User: The target is a DUF3892 domain-containing protein from Clostridiaceae.

Target sequence: MSENSTRTIVGVIKDSNDEIEAYKLDSGEILEKEQAISLAKEGEISGVQVSTSRKGEKYLRSYPDGTKKNNLDNLPEIE

Starting antibody Fv, numbered sequentially along each chain: VH: EVQLVESGGGLVQPGGSLRLSCAASGFTFSKYTIHWVRQAPGKGLEWVAAINLKKGTTYYADSVKGRFTISADTSKNTAYLQMNSLRAEDTAVYYCSRRYRIRTLDVWGQGTLVTVSS VL: DIQMTQSPSSLSASVGDRVTITCRASQDIYNLLAWYQQKPGKAPKLLIYSASTLHSGVPSRFSGSRSGTDFTLTISSLQPEDFATYYCQQGLTRLYTFGQGTKVEIK

Folding the sequences together gives this model.
Amino acid sequence: MSENSTRTIVGVIKDSNDEIEAYKLDSGEILEKEQAISLAKEGEISGVQVSTSRKGEKYLRSYPDGTKKNNLDNLPEIE
Amino acid sequence: EVQLVESGGGLVQPGGSLRLSCAASGFTFSKYTIHWVRQAPGKGLEWVAAINLKKGTTYYADSVKGRFTISADTSKNTAYLQMNSLRAEDTAVYYCSRRYRIRTLDVWGQGTLVTVSS
Amino acid sequence: DIQMTQSPSSLSASVGDRVTITCRASQDIYNLLAWYQQKPGKAPKLLIYSASTLHSGVPSRFSGSRSGTDFTLTISSLQPEDFATYYCQQGLTRLYTFGQGTKVEIK
Repeated sequence: MSENSTRTIVGVIKDSNDEIEAYKLDSGEILEKEQAISLAKEGEISGVQVSTSRKGEKYLRSYPDGTKKNNLDNLPEIE
Repeated sequence: EVQLVESGGGLVQPGGSLRLSCAASGFTFSKYTIHWVRQAPGKGLEWVAAINLKKGTTYYADSVKGRFTISADTSKNTAYLQMNSLRAEDTAVYYCSRRYRIRTLDVWGQGTLVTVSS
Repeated sequence: DIQMTQSPSSLSASVGDRVTITCRASQDIYNLLAWYQQKPGKAPKLLIYSASTLHSGVPSRFSGSRSGTDFTLTISSLQPEDFATYYCQQGLTRLYTFGQGTKVEIK
């Protein structure tokens, strides 16, 4: 990662059940879901927050800024 | 269980054509990406082509573009590789496989041999 | 194109030995590297994906690691059934590229 860069998610890779299994960053880097969660917890990915599902599973969601809604599920799917 | 079975290999003259089949069972075929990977005798693995069955998109290695066409019939759970204008360097065992996780291949058939020789 | 260079091309080792195979990518591929085992006359078998994650059913003596663009497959204690050729494969792009293979022979 660069000295003062904050990475942005620009795409997703989904499994056969259409669930996100990886994220593509603006750097071109592809992170597995768990890696992306770890980096997001450390503040290394802008515009997202870590949430917990009803089953207790960690996942990423768009960081709400009050007037803007982003669903990571709607990002371009890579391959 | 989860299986891929190749067929259609054989002996063909240079310039000839052959169609390989990859019959799938044990998983929801139409949700996956199917790949063809070949291995010349005594040589390493070479990726050939892929079809993303969910989106219908196809991809080819430069060595086969314009000569090979990957396709599928989801009603038969079968992918195909149509090989035209065959050359001696196309001689190989052809495997079909399916994508797993981030661009890896977990299920492979046992392969079908294509020999291009006069 | 992304080139994957394996070393060594072949090696001989005894049962119980620690075996190390390396794979170098021609550019940064992050952790998008898989390892496959292929026995004579058989299809390849996935061992490791994402550089270090063991695929289901693979013995724990297999491990993978990454340092920059250098990737290592380690067999901690070689067994007779590990006689095979091993391939690395990059998954950074949808146009998969394999290393040329490393043949492991058991003395």

Model: Every structure and outcome here comes from computational prediction, with nothing measured in a lab.

User: In the first trial, is R to N at light-chain position 94 good or bad for binding?

Model: Good, by prediction, so it becomes the reference, the best design so far. In CDR-L3, R94 only grazes target E79, and N94 makes no steady contact. The pose shifts: heavy-chain K31 and T33 gain hydrogen bonds to target N17 and S16, respectively, while heavy-chain Y32 loses S16 and heavy-chain K54 loses its salt bridge to target D18. The benefit may come from this repositioning.

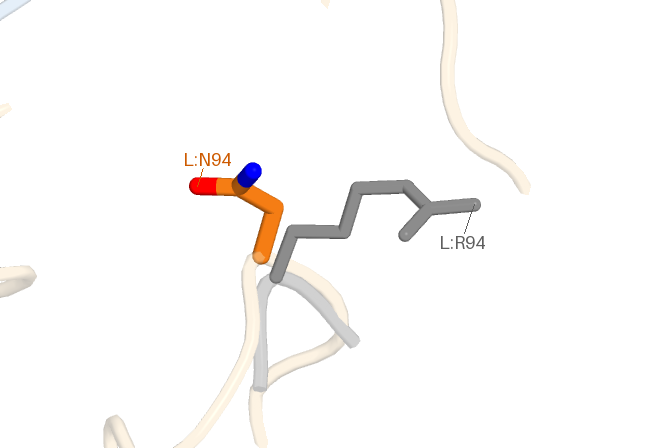
R to N at light-chain position 94, old binder laid onto the new pose, with the old side chain gray, the new orange and no target residue (blue elsewhere) near enough to draw. These views use one predicted model apiece and draw its polar contacts as dashes; the discussion ignores those that don't recur across predictions.

User: Rate heavy-chain K to E at position 31 plus R to N at 99 as positive, negative or null for affinity.

Model: Strongly negative, most likely, with no reliable pose predicted. In the reference, K31 bonds to target N17 through its backbone, while R99 in CDR-H3 pairs with target E21 and hydrogen-bonds to the target's K14 backbone. Both edits remove positive charge facing an acidic surface, so either could be responsible.

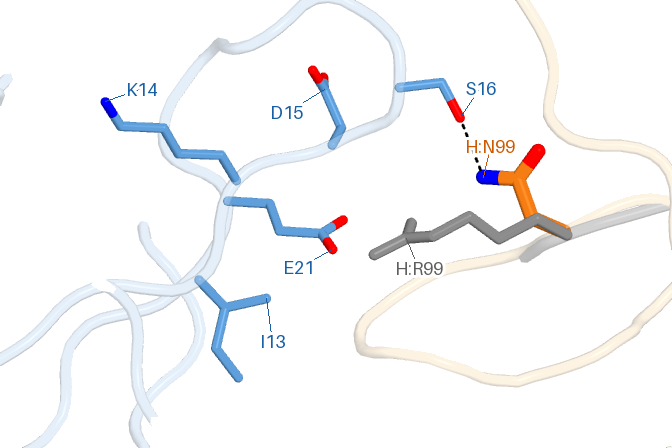
R to N at heavy-chain position 99, with target K14, S16 and E21.

User: What affinity change is expected from R to E at heavy-chain position 103, with light-chain N to K at 31, L to E at 32 and T to R at 93?

Model: A large predicted decrease, without a dependable pose. R103 normally pairs with target E77 and bonds to the target's I78 backbone. Light-chain N31 and L32 cover target I30, L32 also meets target I13, and T93 rests against target E79. Putting glutamate beside an acid or against isoleucines is plausibly costly, though no edit is isolated.

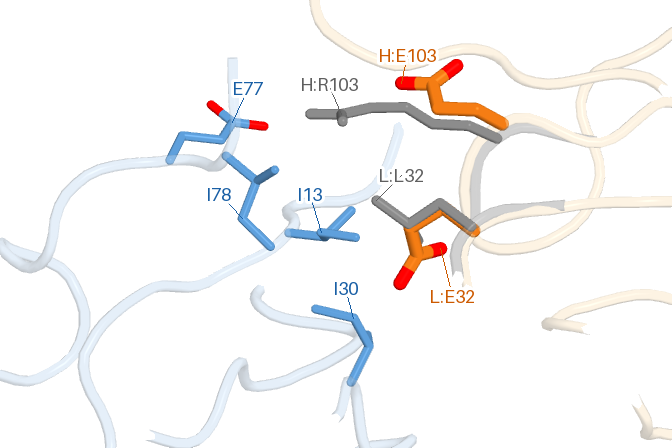
R to E at heavy-chain 103 and L to E at light-chain 32, laid onto the earlier pose, with target I13, I30, E77 and I78.

User: Does K to R at heavy-chain position 55 make the binder stick better?

Model: No, predicted binding gets worse. This CDR-H2 residue trades a salt bridge with target D18 for one with target E79. The pose shifts, and the hydrogen bonds gained in the first trial disappear, which may outweigh new contacts such as heavy-chain K54 with target D18.

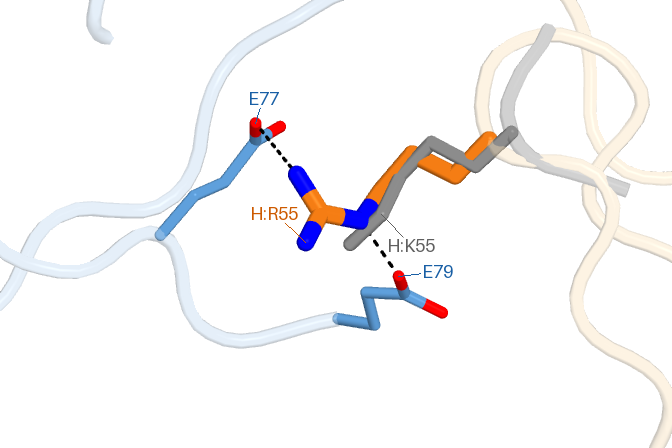
K to R at heavy-chain position 55, old binder laid onto the new pose, with target E77 and E79.

User: Tell me whether heavy-chain R to K at position 101 with I to L at 102 gains or loses affinity.

Model: It gains predicted affinity, and both edits enter the reference. K101 keeps the salt bridge to target E32. L102, like the isoleucine, lies against target E21, A22 and E32 and bonds to E21 through its backbone. These unchanged contacts do not explain the gain.

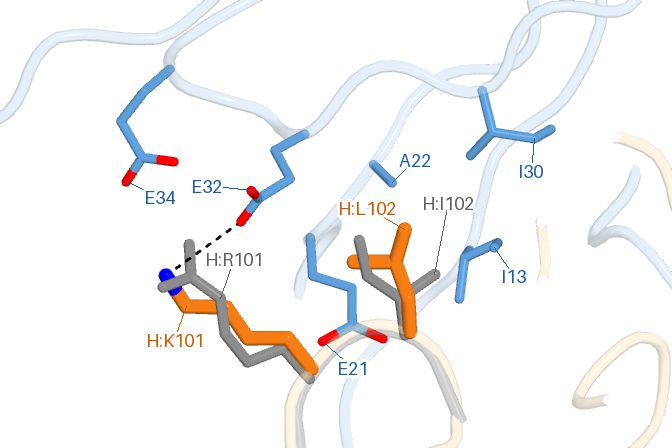
R to K at heavy-chain 101 and I to L at 102, with target E21, A22 and E32.

User: Good or bad: R to G at heavy-chain position 103, with light-chain Y to P at 30, L to V at 32 and T to D at 53?

Model: Very bad, by prediction, and no credible pose emerges. Glycine cannot make R103's bonds to target E77 and I78. Y30 in CDR-L1 bonds to target K24 and covers target G28, I30 and I78, a reach proline lacks. Valine shortens a hydrophobic contact, and D53 puts an acid near target E32. Any of these could contribute.

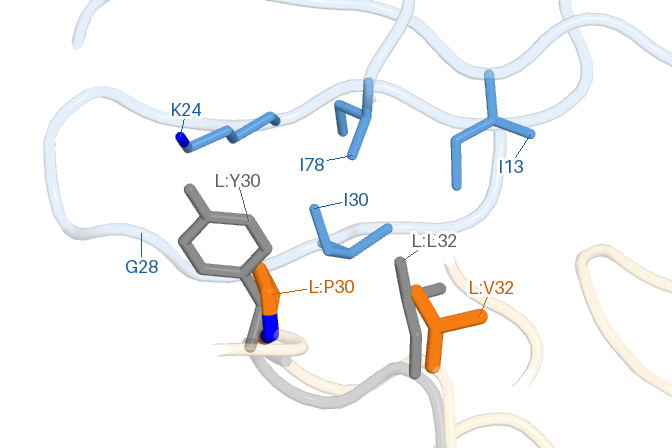
Y to P at light-chain 30 and L to V at 32, laid onto the earlier pose, with target I13, K24, G28, I30 and I78.

User: How would you rate L to S at heavy-chain position 102 plus Y to H at light-chain position 30?

Model: Strongly negative for affinity, most likely, with the predicted pose uncertain. Both edits put smaller, more polar side chains where L102 meets target A22 and Y30 meets target I30. Lost nonpolar packing is a reasonable explanation, but the edits cannot be separated.

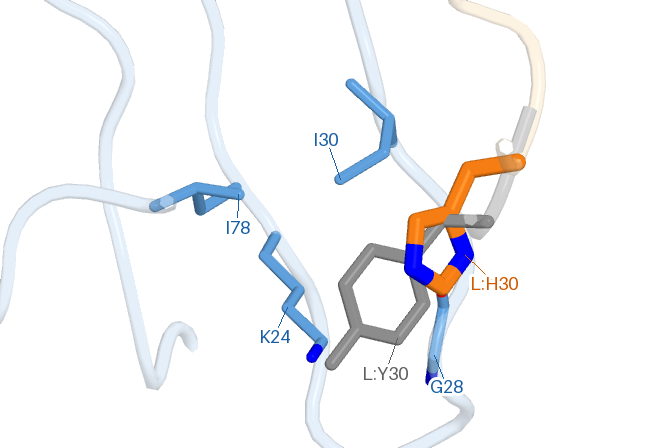
Y to H at light-chain position 30, with target K24, G28, I30 and I78.

User: What is expected from heavy-chain Y to D at position 32, N to S at 52 and R to W at 99, with N to V at light-chain 31?

Model: A large decrease in predicted affinity. W99 lies against target D15, S16 and E21 but loses arginine's salt bridge and hydrogen bond. S52 drops its bond to target S16, which D32, like the tyrosine, only brushes. V31 still touches target I30, without a hydrogen bond. Heavy-chain K31 and T33 lose their bonds too, so this polar network may be unravelling.

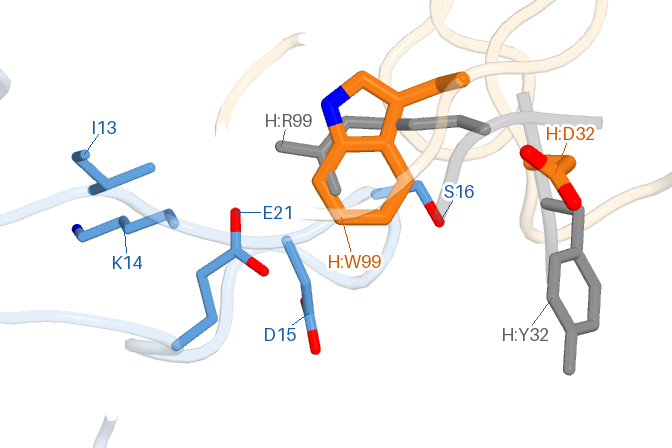
R to W at heavy-chain 99 and Y to D at 32, with target K14, D15, S16 and E21.

User: Does L to K at heavy-chain position 102 improve binding?

Model: No, predicted binding is far worse, with no trustworthy pose. Lysine might seem suited to target E21 and E32, but leucine packs against them and target A22. I infer that this spot needs branched, nonpolar bulk, which also fits the loss with serine.

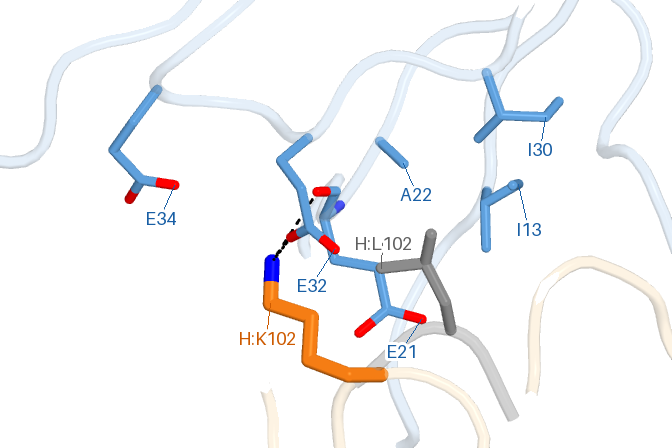
L to K at heavy-chain position 102, with target I13, E21, A22 and E32.

User: Does Y to Q at light-chain position 30 gain or lose affinity?

Model: It loses predicted affinity. Q30 still touches target G28 and I30 and adds a hydrogen bond to the G28 backbone, but gives up target K24 and I78. Light-chain L92 also leaves target E79. The new bond apparently does not make up for these losses.

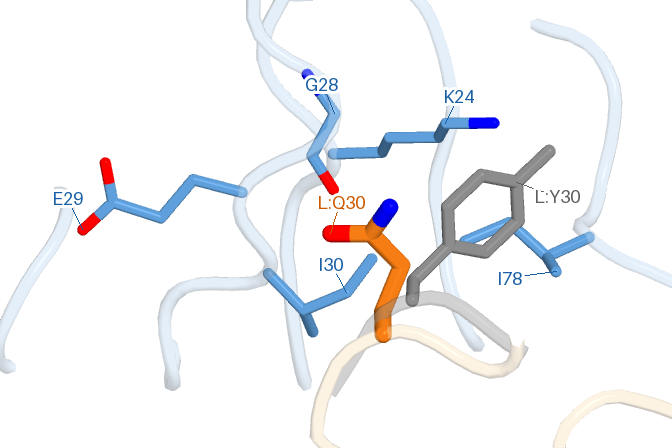
Y to Q at light-chain position 30, with target K24, G28, I30 and I78.

User: Good or bad: K to R at heavy-chain position 55, with light-chain Y to P at 30, N to I at 31 and Y to L at 96?

Model: Good, by prediction, and all four edits join the reference. R55 keeps target D18 and adds salt bridges to target E77 and E79, despite nearing the target's positive K14. P30 and I31 give up hydrogen bonds and form a nonpolar cover on target I30. Neither residue at light-chain 96 makes steady contact.

Elsewhere, light-chain S50 and heavy-chain K54 gain bonds to target E32 and N17, respectively, while heavy-chain K31, N52 and R103 lose contacts. No single edit earns the credit, and since R55 alone is unfavorable, context seems to matter.

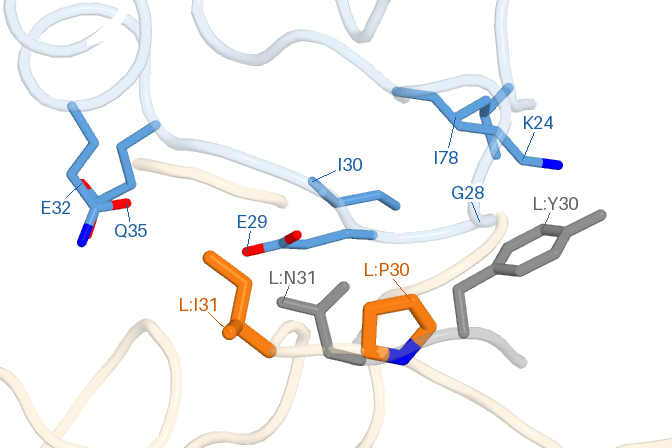
Y to P at light-chain 30 and N to I at 31, with target K24, G28, I30 and E32.

User: Rate R to K at heavy-chain position 99 together with P to K at light-chain position 30.

Model: Strongly negative, most likely, as the prediction settles on no firm pose. K99 keeps the charge but may be unable to span target E21 and the K14 backbone as arginine's branched tip does. K30 also brings a charge to hydrophobic target I30, so the cause is ambiguous.

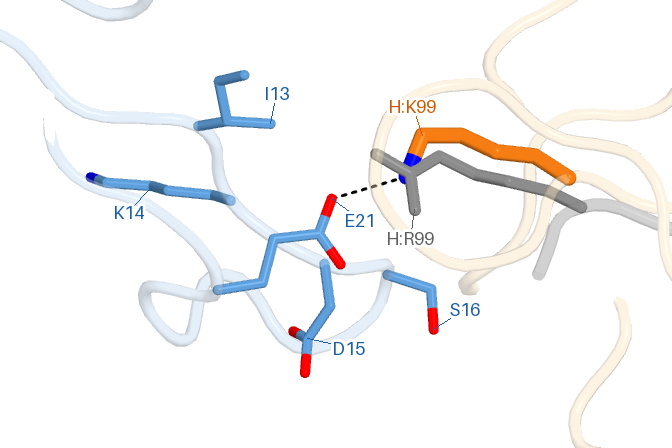
R to K at heavy-chain position 99, with target K14 and E21.

User: What affinity change is expected from R to I at heavy-chain position 99?

Model: A large predicted decrease. I99 loses both target E21 and K14 and only skims target S16. Heavy-chain T33 and K54 lose hydrogen bonds as well, despite a few new contacts elsewhere. This isolated edit suggests that R99 anchors the binder beside the target's S16 loop.

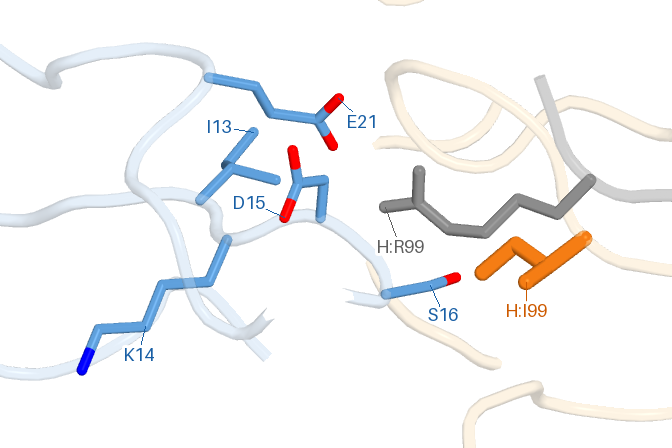
R to I at heavy-chain position 99, with target K14, S16 and E21.

User: Does T to S at light-chain position 93 make it stick better?

Model: No, predicted binding stays roughly where it is, so the reference keeps threonine. Without the methyl group, contact with target E79 becomes faint, and heavy-chain R55 loses its salt bridge there. Those contacts seem to be dispensable here.

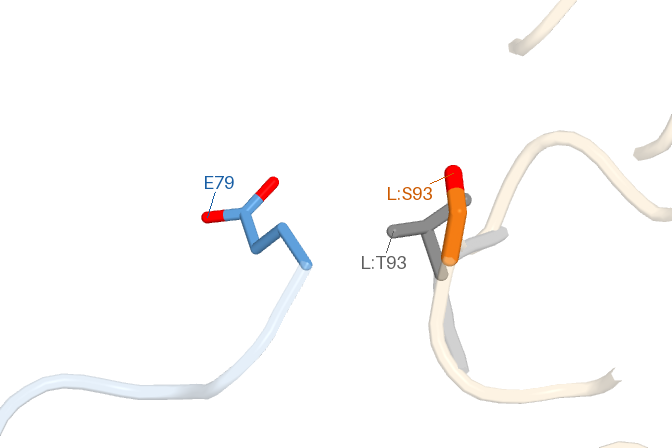
T to S at light-chain position 93, with target E79.

User: Tell me whether heavy-chain K to N at position 31 with R to W at 103 gains or loses affinity.

Model: It loses a great deal of predicted affinity. N31 sits closer against target N17 than lysine does, but W103 gives up the bond to the target's I78 backbone and hardly reaches target I13. Heavy-chain K54 and R55 also lose bonds to target N17 and E79, respectively. Removing R103 is the likelier cause, though it is not isolated.

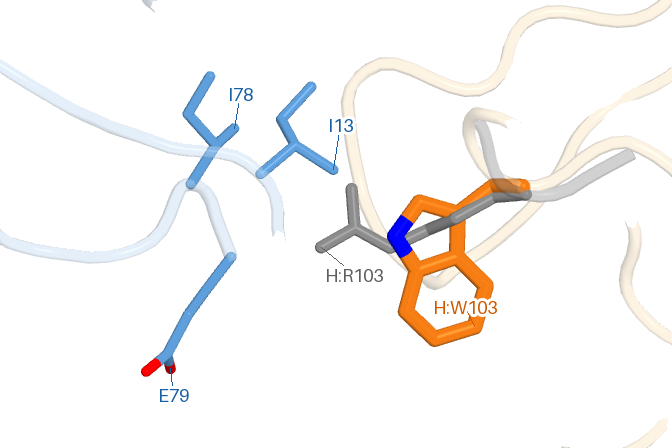
R to W at heavy-chain position 103, with target I13, I78 and E79.

User: Good or bad: Y to D at heavy-chain position 32, with light-chain P to N at 30, I to Q at 31 and L to R at 96?

Model: Bad, by prediction. N30 and Q31 add hydrogen bonds to the backbone of target G28 and I30, but position 31 stops packing against I30, and heavy-chain L102 leaves target I13. D32 remains marginal, and R96 makes no steady contact. Trading nonpolar packing for polar bonds may be the cost.

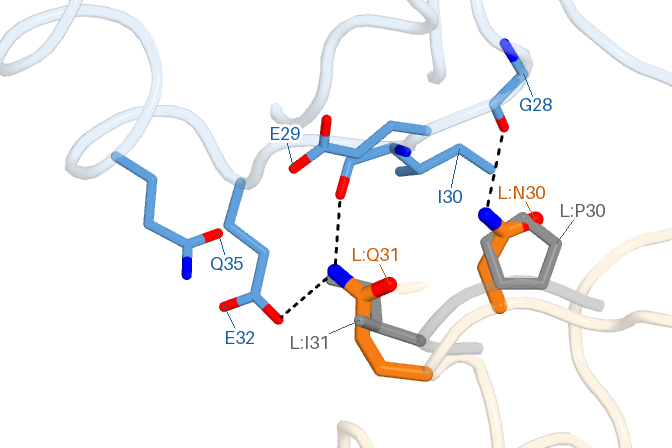
P to N at light-chain 30 and I to Q at 31, with target G28 and I30.

User: Rate K to Y at heavy-chain position 31 for affinity.

Model: Null, most likely, so the reference stands. Lysine only brushes target S16 and N17, and tyrosine packs against N17 without a predicted benefit. This CDR-H1 position appears tolerant, which points further toward R103 in the earlier paired edit.

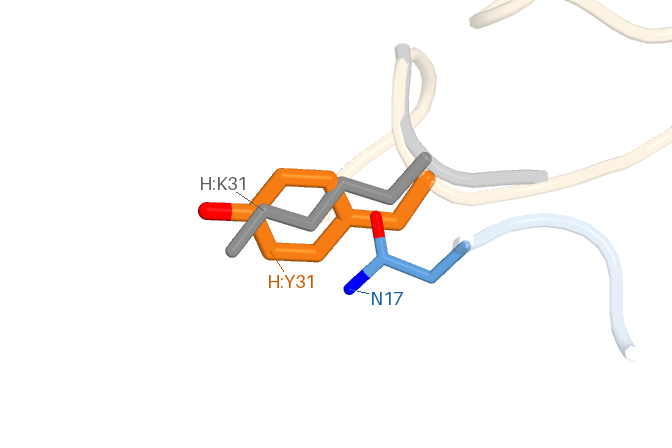
K to Y at heavy-chain position 31, with target N17.

User: Which design is best overall, and what does this target want?

Model: The reference from trial 11 is predicted to be far better than the start, with a confidently modelled interface. It carries heavy-chain R55, K101 and L102 and light-chain P30, I31, N94 and L96.

Final sequence: VH: EVQLVESGGGLVQPGGSLRLSCAASGFTFSKYTIHWVRQAPGKGLEWVAAINLKRGTTYYADSVKGRFTISADTSKNTAYLQMNSLRAEDTAVYYCSRRYKLRTLDVWGQGTLVTVSS VL: DIQMTQSPSSLSASVGDRVTITCRASQDIPILLAWYQQKPGKAPKLLIYSASTLHSGVPSRFSGSRSGTDFTLTISSLQPEDFATYYCQQGLTNLLTFGQGTKVEIK

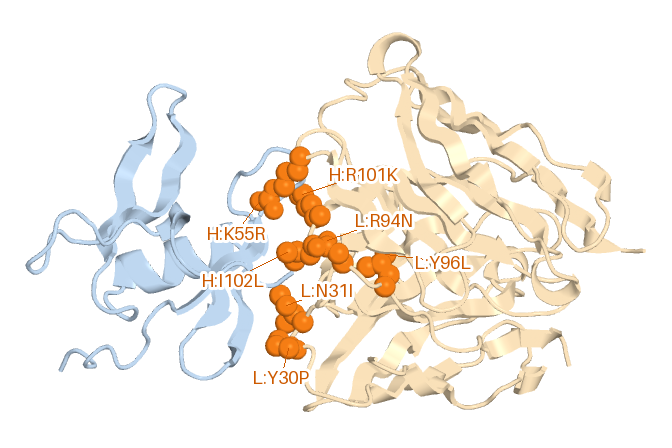
The final complex, target pale blue and binder pale orange, with changed side chains as orange spheres.

The predictions favor positive and polar groups around a nonpolar center. The clearest needs are heavy-chain R99, spanning target E21 and K14, and a branched hydrophobe at heavy-chain 102, where L102 meets target I13, E21 and E32. Light-chain P30, I31 and L32 extend the nonpolar cover over target I30 and I13.

Around these, heavy-chain R55 faces target D18, E77 and E79, though it is favored only in combination, and heavy-chain R103 holds the target's I78 backbone. Hydrogen bonds come from heavy-chain T33 and K54 to target S16 and N17, and from light-chain S50 and N94 to target E32 and E79. Heavy-chain 31 and light-chain 93 tolerate some change.

The predictions argue against replacing heavy-chain R99 or putting charge at heavy-chain 102. On evidence from combined edits, they also disfavor losing heavy-chain R103 or making the cover on target I30 more polar.